Reviewing a minibinder against the polyketide synthase FUM1

The target is a segment of FUM1, a highly reducing polyketide synthase from the Colletotrichum orbiculare species complex.

Target sequence: MSNEELSRAVRELSSNIVSLQSDETTSFLATHIGKTLCEFQLRREPGLDLQARLTDIGMDSLVSIEIRAWIRQWLGVDLATLENVGSGNLHKLAVTVQKRMMIAKHNSKT

The starting design is a helical minibinder of 63 residues: SEKERRKRLAEHRFSAMEEYLPYMTEEERKDFYAMKEKFVESGDVEKADAFLRRLLKKIFARQ

Predicted starting complex, target first:
Amino acid sequence: MSNEELSRAVRELSSNIVSLQSDETTSFLATHIGKTLCEFQLRREPGLDLQARLTDIGMDSLVSIEIRAWIRQWLGVDLATLENVGSGNLHKLAVTVQKRMMIAKHNSKT
Amino acid sequence: SEKERRKRLAEHRFSAMEEYLPYMTEEERKDFYAMKEKFVESGDVEKADAFLRRLLKKIFARQ
């Protein structure tokens, strides 16, 4: 799936709050963020472990700068106000992104 | 193609680091742009990564 296709899918998910808050959406986000982290490191990871620590998939200061820029560009979420490099895993990171998307959708209804 | 993919990855690494330009010395900025041109054109993501990590370490050491 290209970044453009992913961005379109996310916009479609964001049109329906029930879909956006679902566990399926959480897994979808976690998987694509994890694949992108592997691409930044030129690694193939057969089967992502969504519960593995982010540092175990190579998260560090440079990678965190890169993934924050990618999430902002393609997922429309700015993590600058959140600690995205704290103790966590792909699943928790995806939940954070998902929550920010739901907050943005709620605010757009005004 | 794999070559174009590597070029896009190298460019993204340098673009993500551009928010740190104000914290670089003048010599570091010159090196940054020289290495951006070199490694994006070649698609050498590994050397781009090594350069940017070294640069970031210098920037944070001065804080």
């Amino acid at each position: 799936m290209s970044n453009e296709e992913l961005s379109r899918a996310v916009r479609e998910l964001s049109s329906n709050i029930v879909s956006l808050q679902s566990d399926e959406t959480t897994s979808f986000l976690a998987t694509h963020i994890g694949k992108t982290l592997c691409e930044f490191q030129l690694r193939r990871e057969p089967g992502l472990d969504l519960q593995a620590r982010l540092t175990d998939i190579g998260m560090d200061s440079l990678v965190s700068i890169e993934i924050r820029a990618w999430i902002r560009q393609w997922l429309g979420v700015d993590l600058a106000t959140l600690e995205n490099v704290g103790s966590g895993n792909l699943h928790k990171l995806a939940v954070t992104v998902q929550k920010r998307m739901m907050i943005a959708k709620h605010n757009s209804k005004t | 193609s794999e070559k174009e993919r590597r070029k896009r990855l190298a460019e993204h690494r340098f673009s993500a680091m551009e928010e740190y330009l104000p914290y670089m010395t003048e010599e570091e900025r010159k090196d940054f742009y020289a290495m951006k041109e070199k490694f994006v054109e070649s698609g050498d993501v590994e050397k781009a990564d090594a350069f940017l990590r070294r640069l970031l370490k210098k920037i944070f050491a001065r804080q």

The site is mostly helical. It comprises target E39 and F40, the loop residues L42 and D60, and a stretch holding S61, L62, V63, I65, E66, R68, A69, W70 and Q73. The binder faces it with helices 1 and 3. All structures and changes in binding described here come from computation, not experiment. Each mutant is compared with the parent, the best design up to that point.

1. With R5H in place, the binder is predicted to bind the target about the same. R5, on helix 1, forms a salt bridge with target E39, whereas histidine hydrogen-bonds to that glutamate and rests against it. A polar contact appears to serve as well as a charge pair here. The parent keeps R5.

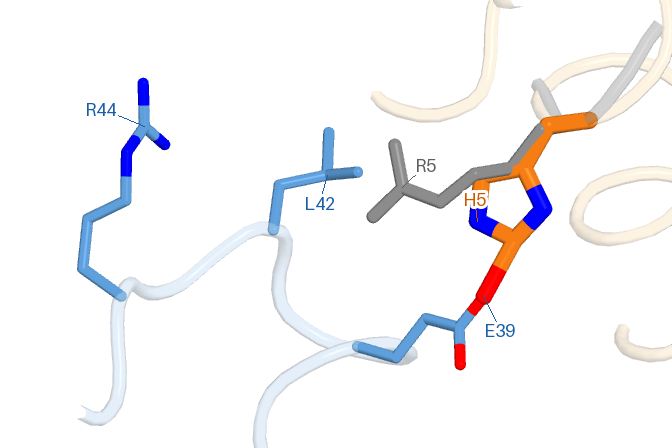
R5H beside target E39, L42 and R44, with the old side chain in gray, the new one in orange and target residues in blue. Dashes in these pictures mark polar contacts in a single prediction; the text goes by what most predictions agree on, which may be fewer bonds.

2. H12Y is expected to leave binding roughly as is. H12, on helix 1, lies against target F40 and E66. Tyrosine keeps these contacts, reaches A69 and W70, and hydrogen-bonds to the backbone of E66 and W70. However, binder R5 and L9 lose touch with target E39, and binder A16 with target I65. The gains and losses may cancel, and H12 stays.

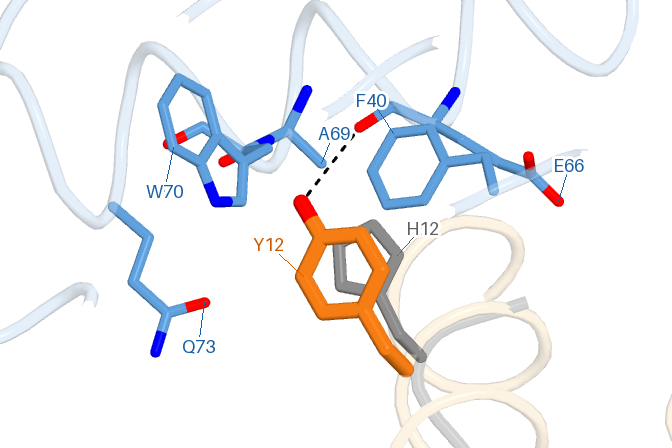
H12Y with target F40, E66, A69, W70 and Q73.

3. Applied to this binder, A16G is predicted to be detrimental to binding. The methyl group of A16 sits against target I65 and E66, and the glycine mutant cannot be placed confidently on the target. Glycine removes that packing and tends to destabilize helices, so either effect could be responsible. A16 is retained.

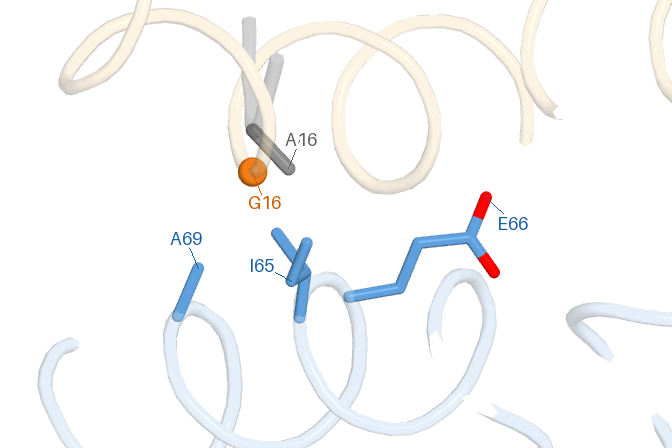
A16G with target I65, E66 and A69.

4. With R53A, the modelled binding is weaker. R53, on helix 3, makes a salt bridge with target D60 and lies along target L62. Alanine has neither the charge nor the reach for this, which probably explains why the mutant finds no reliable binding position. The parent is unchanged.

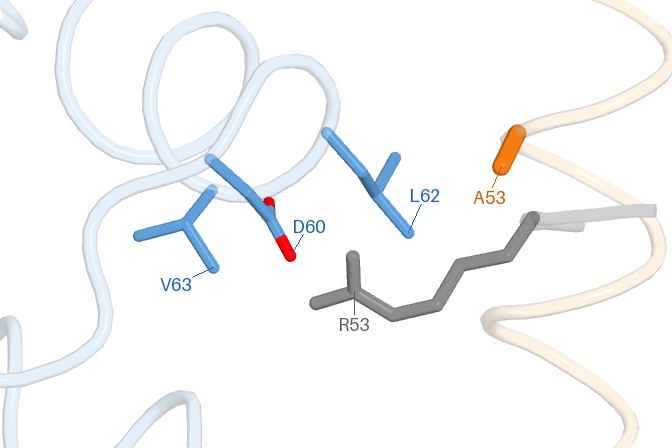
R53A with target D60, L62 and V63.

5. V45Y is expected to improve binding. V45, on helix 3, touches only target L42. Tyrosine keeps that contact, packs against F40 and hydrogen-bonds to its backbone, while binder R13 gains contact with target L62. A ring carrying a hydroxyl seems well suited to a patch that offers both nonpolar surface and a backbone partner. This mutant becomes the parent.

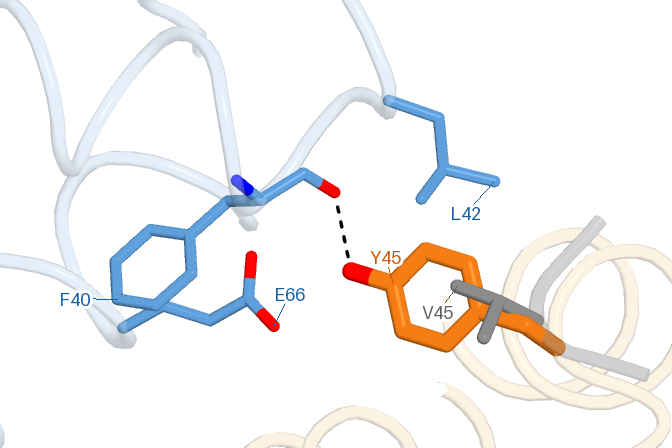
V45Y with target F40, L42 and E66.

6. Applied together, R6T and R53Y are predicted to be strongly detrimental. R6, on helix 1, only grazes target L42, while R53 holds D60 and L62. The mutant has no dependable placement. Given R53A, the lost salt bridge is the likelier cause, although the pair cannot be separated. Neither substitution is kept.

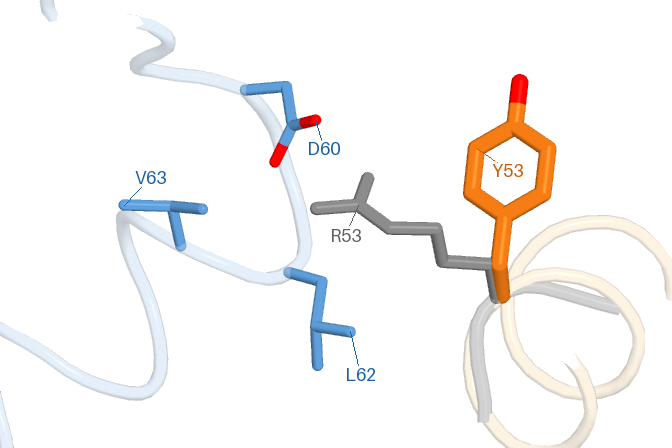
R53Y, laid onto the parent's pose, with target D60, L62 and V63.

7. With R5Y and L9M in place, the binder is predicted to bind less well. Both helix 1 positions meet target E39, R5 through its salt bridge and L9 through packing, and the mutant's position on the target is uncertain. Tyrosine removes a charge and methionine is more flexible than leucine. Since uncharged histidine can plausibly stand in at position 5, charge alone is a doubtful explanation. Both are dropped.

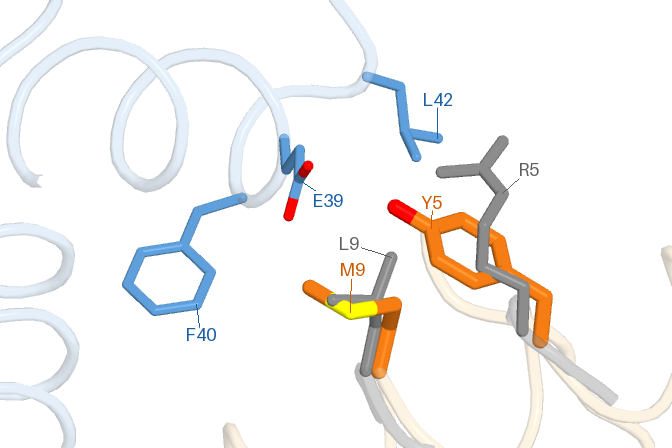
R5Y and L9M with target E39, F40 and L42.

8. Y20L and F60N together are expected to improve binding. Y20, on helix 1, packs against target I65, which leucine only brushes. Binder F60, on helix 3, skims target S61, and asparagine makes no lasting contact. The contacts do not explain the gain, and neither substitution can take the credit alone. Both pass into the new parent.

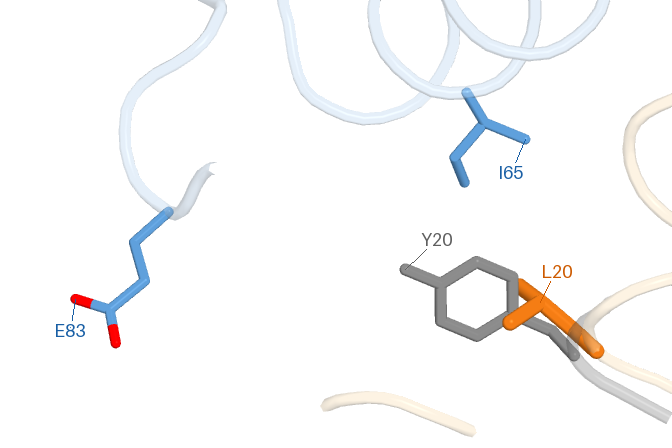
Y20L with target I65 and E83.

9. Applied to this parent, R53K is predicted to be highly detrimental to binding. Lysine keeps the positive charge, yet no convincing complex emerges. Pairing with target D60 while covering L62 apparently needs more than charge, perhaps arginine's longer reach and flat, hydrogen-bonding guanidinium group. R53 stays.

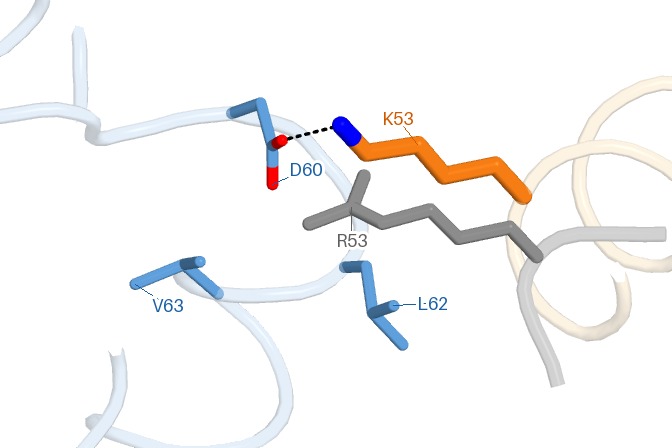
R53K with target D60, L62 and V63.

10. With R13A in place, the computed binding is better. R13, on helix 1, packs against target L62 and E66 and forms a salt bridge with E66, whereas alanine hardly reaches the glutamate. Meanwhile binder L9 gains contact with target F40, and binder H12 meets A69 and hydrogen-bonds to the E66 backbone. Removing a long side chain may let helix 1 settle more favorably, outweighing the lost salt bridge. R13A is carried forward.

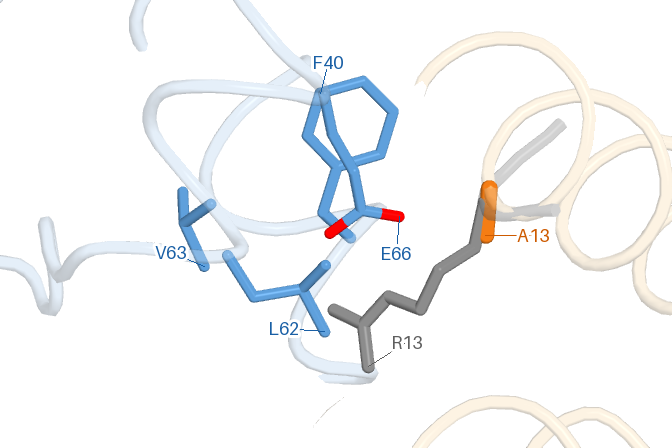
R13A with target F40, L62, V63 and E66.

11. R53W is expected to weaken binding sharply. Tryptophan offers ample nonpolar surface for target L62 but cannot form a salt bridge with D60, and the mutant has no trustworthy pose. Bulk seems no replacement for arginine's combination of shape and charge. The substitution is discarded.

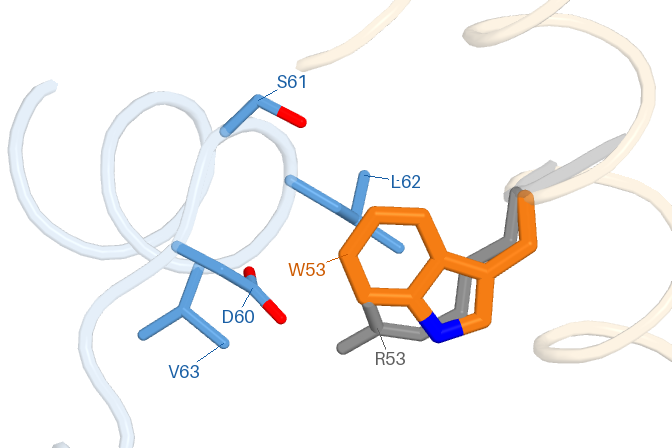
R53W, laid onto the parent's pose, with target D60, S61, L62 and V63.

12. Applied to this parent, the reversion Y45V is predicted to be very detrimental. By now Y45 hydrogen-bonds to target E66 as well as the F40 backbone, and packs against F40 and L42. With valine, the binder cannot be confidently positioned. The loss is larger than the original gain, perhaps because the interface leans more on tyrosine once R13 no longer engages E66. Y45 remains.

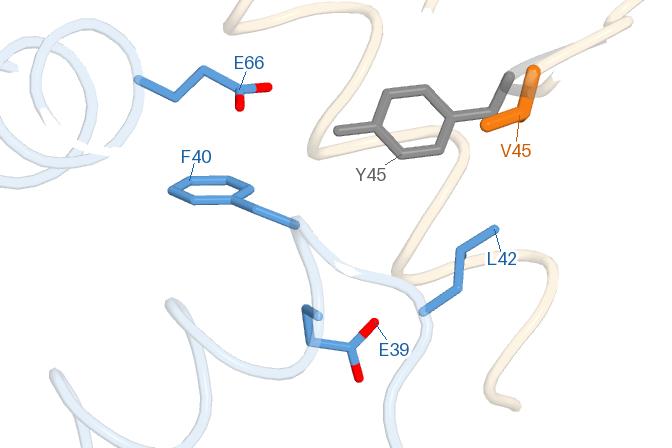
Y45V, laid onto the parent's pose, with target E39, F40, L42 and E66.

13. With R53S, the binder is predicted to bind far worse. Serine is polar but presumably too short to reach target D60 or cover L62, and the model settles on no reliable complex. The parent again keeps its arginine.

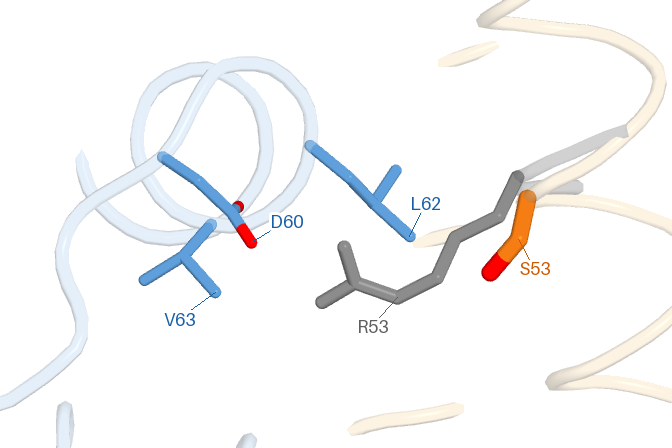
R53S, laid onto the parent's pose, with target D60, L62 and V63.

14. H12K is expected to weaken binding greatly. In this parent, H12 nestles among target F40, E66, A69 and W70 and hydrogen-bonds to the E66 backbone. Lysine might seem a good partner for the glutamate, but it yields no secure placement. Since tyrosine was tolerated earlier, this partly aromatic pocket probably prefers a ring to a flexible, charged chain. H12 is kept.

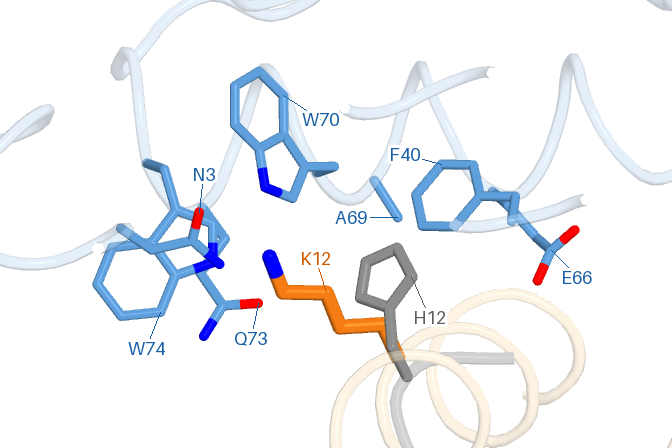
H12K, laid onto the parent's pose, with target F40, E66, A69, W70, Q73 and W74.

15. Applied together, L56I and N60R are predicted to be severely detrimental. L56, on helix 3, fits against target S61, L62 and I65, while binder N60 only brushes S61. The mutant's pose is unresolved. Isoleucine branches closer to the backbone and may spoil the fit, or arginine may intrude at the edge, but their effects cannot be told apart. Neither is adopted.

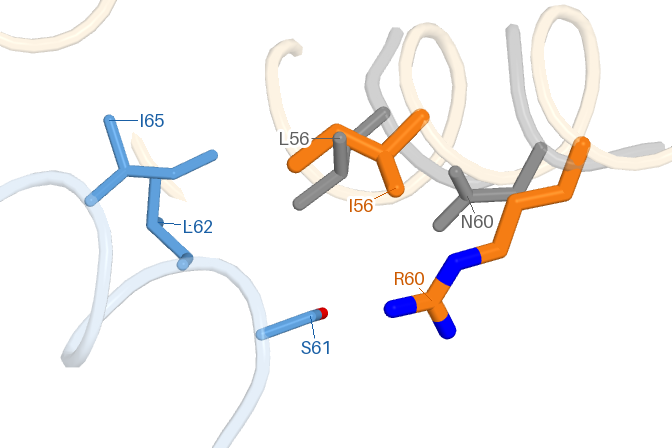
L56I and N60R, laid onto the parent's pose, with target S61, L62 and I65.

16. With M17L in place, the modelled binding is much weaker. M17, on helix 1, spans target L62 and I65, whereas leucine retains only I65. Both side chains are hydrophobic, so the difference probably lies in methionine's longer, unbranched shape. The parent keeps M17.

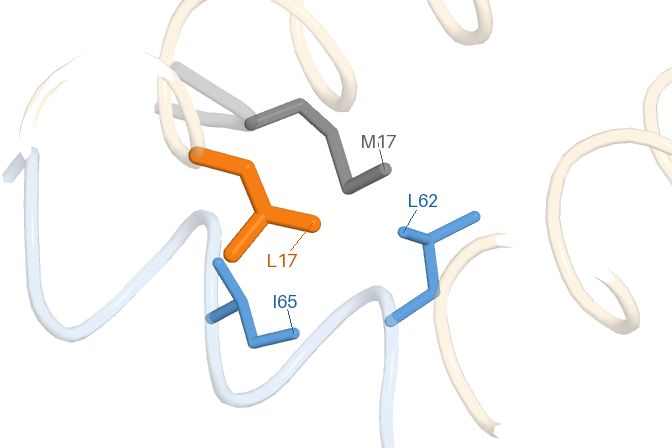
M17L with target L62 and I65.

The best design overall is mutant 10, which carries R13A, Y20L, V45Y and F60N. It is predicted to bind far better than the starting design, with a confidently modelled interface.

Final sequence: SEKERRKRLAEHAFSAMEELLPYMTEEERKDFYAMKEKFVESGDYEKADAFLRRLLKKINARQ

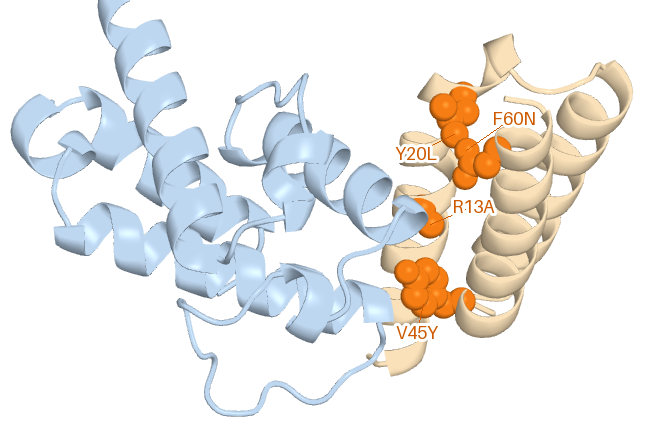
The whole final complex, with the target in pale blue, the binder in pale orange and side chains that differ from the start as orange spheres.

For this target, the predictions favor a binder that covers the nonpolar patches at F40/L42 and L62/I65 and secures them with well-placed polar contacts. On helix 3, they favor arginine at 53 for target D60 and L62, and tyrosine at 45 for F40, L42 and E66. Leucine at 56 packs against S61, L62 and I65, though it was never changed alone. On helix 1, they favor a ring at 12, alanine at 13 and 16, and methionine at 17. Binder R5 and L9 cover target E39, with histidine an acceptable alternative at 5 in the starting design. Leucine at 20 and asparagine at 60 are supported only as a pair.

The predictions argue against replacing R53, even with lysine, and against valine at 45, lysine at 12, glycine at 16 and leucine at 17. The pairs R5Y/L9M and L56I/N60R are also disfavored. Matching charge or hydrophobicity is not enough when the shape changes, and a salt bridge such as that of R13 can be worth giving up if its neighbors then fit better.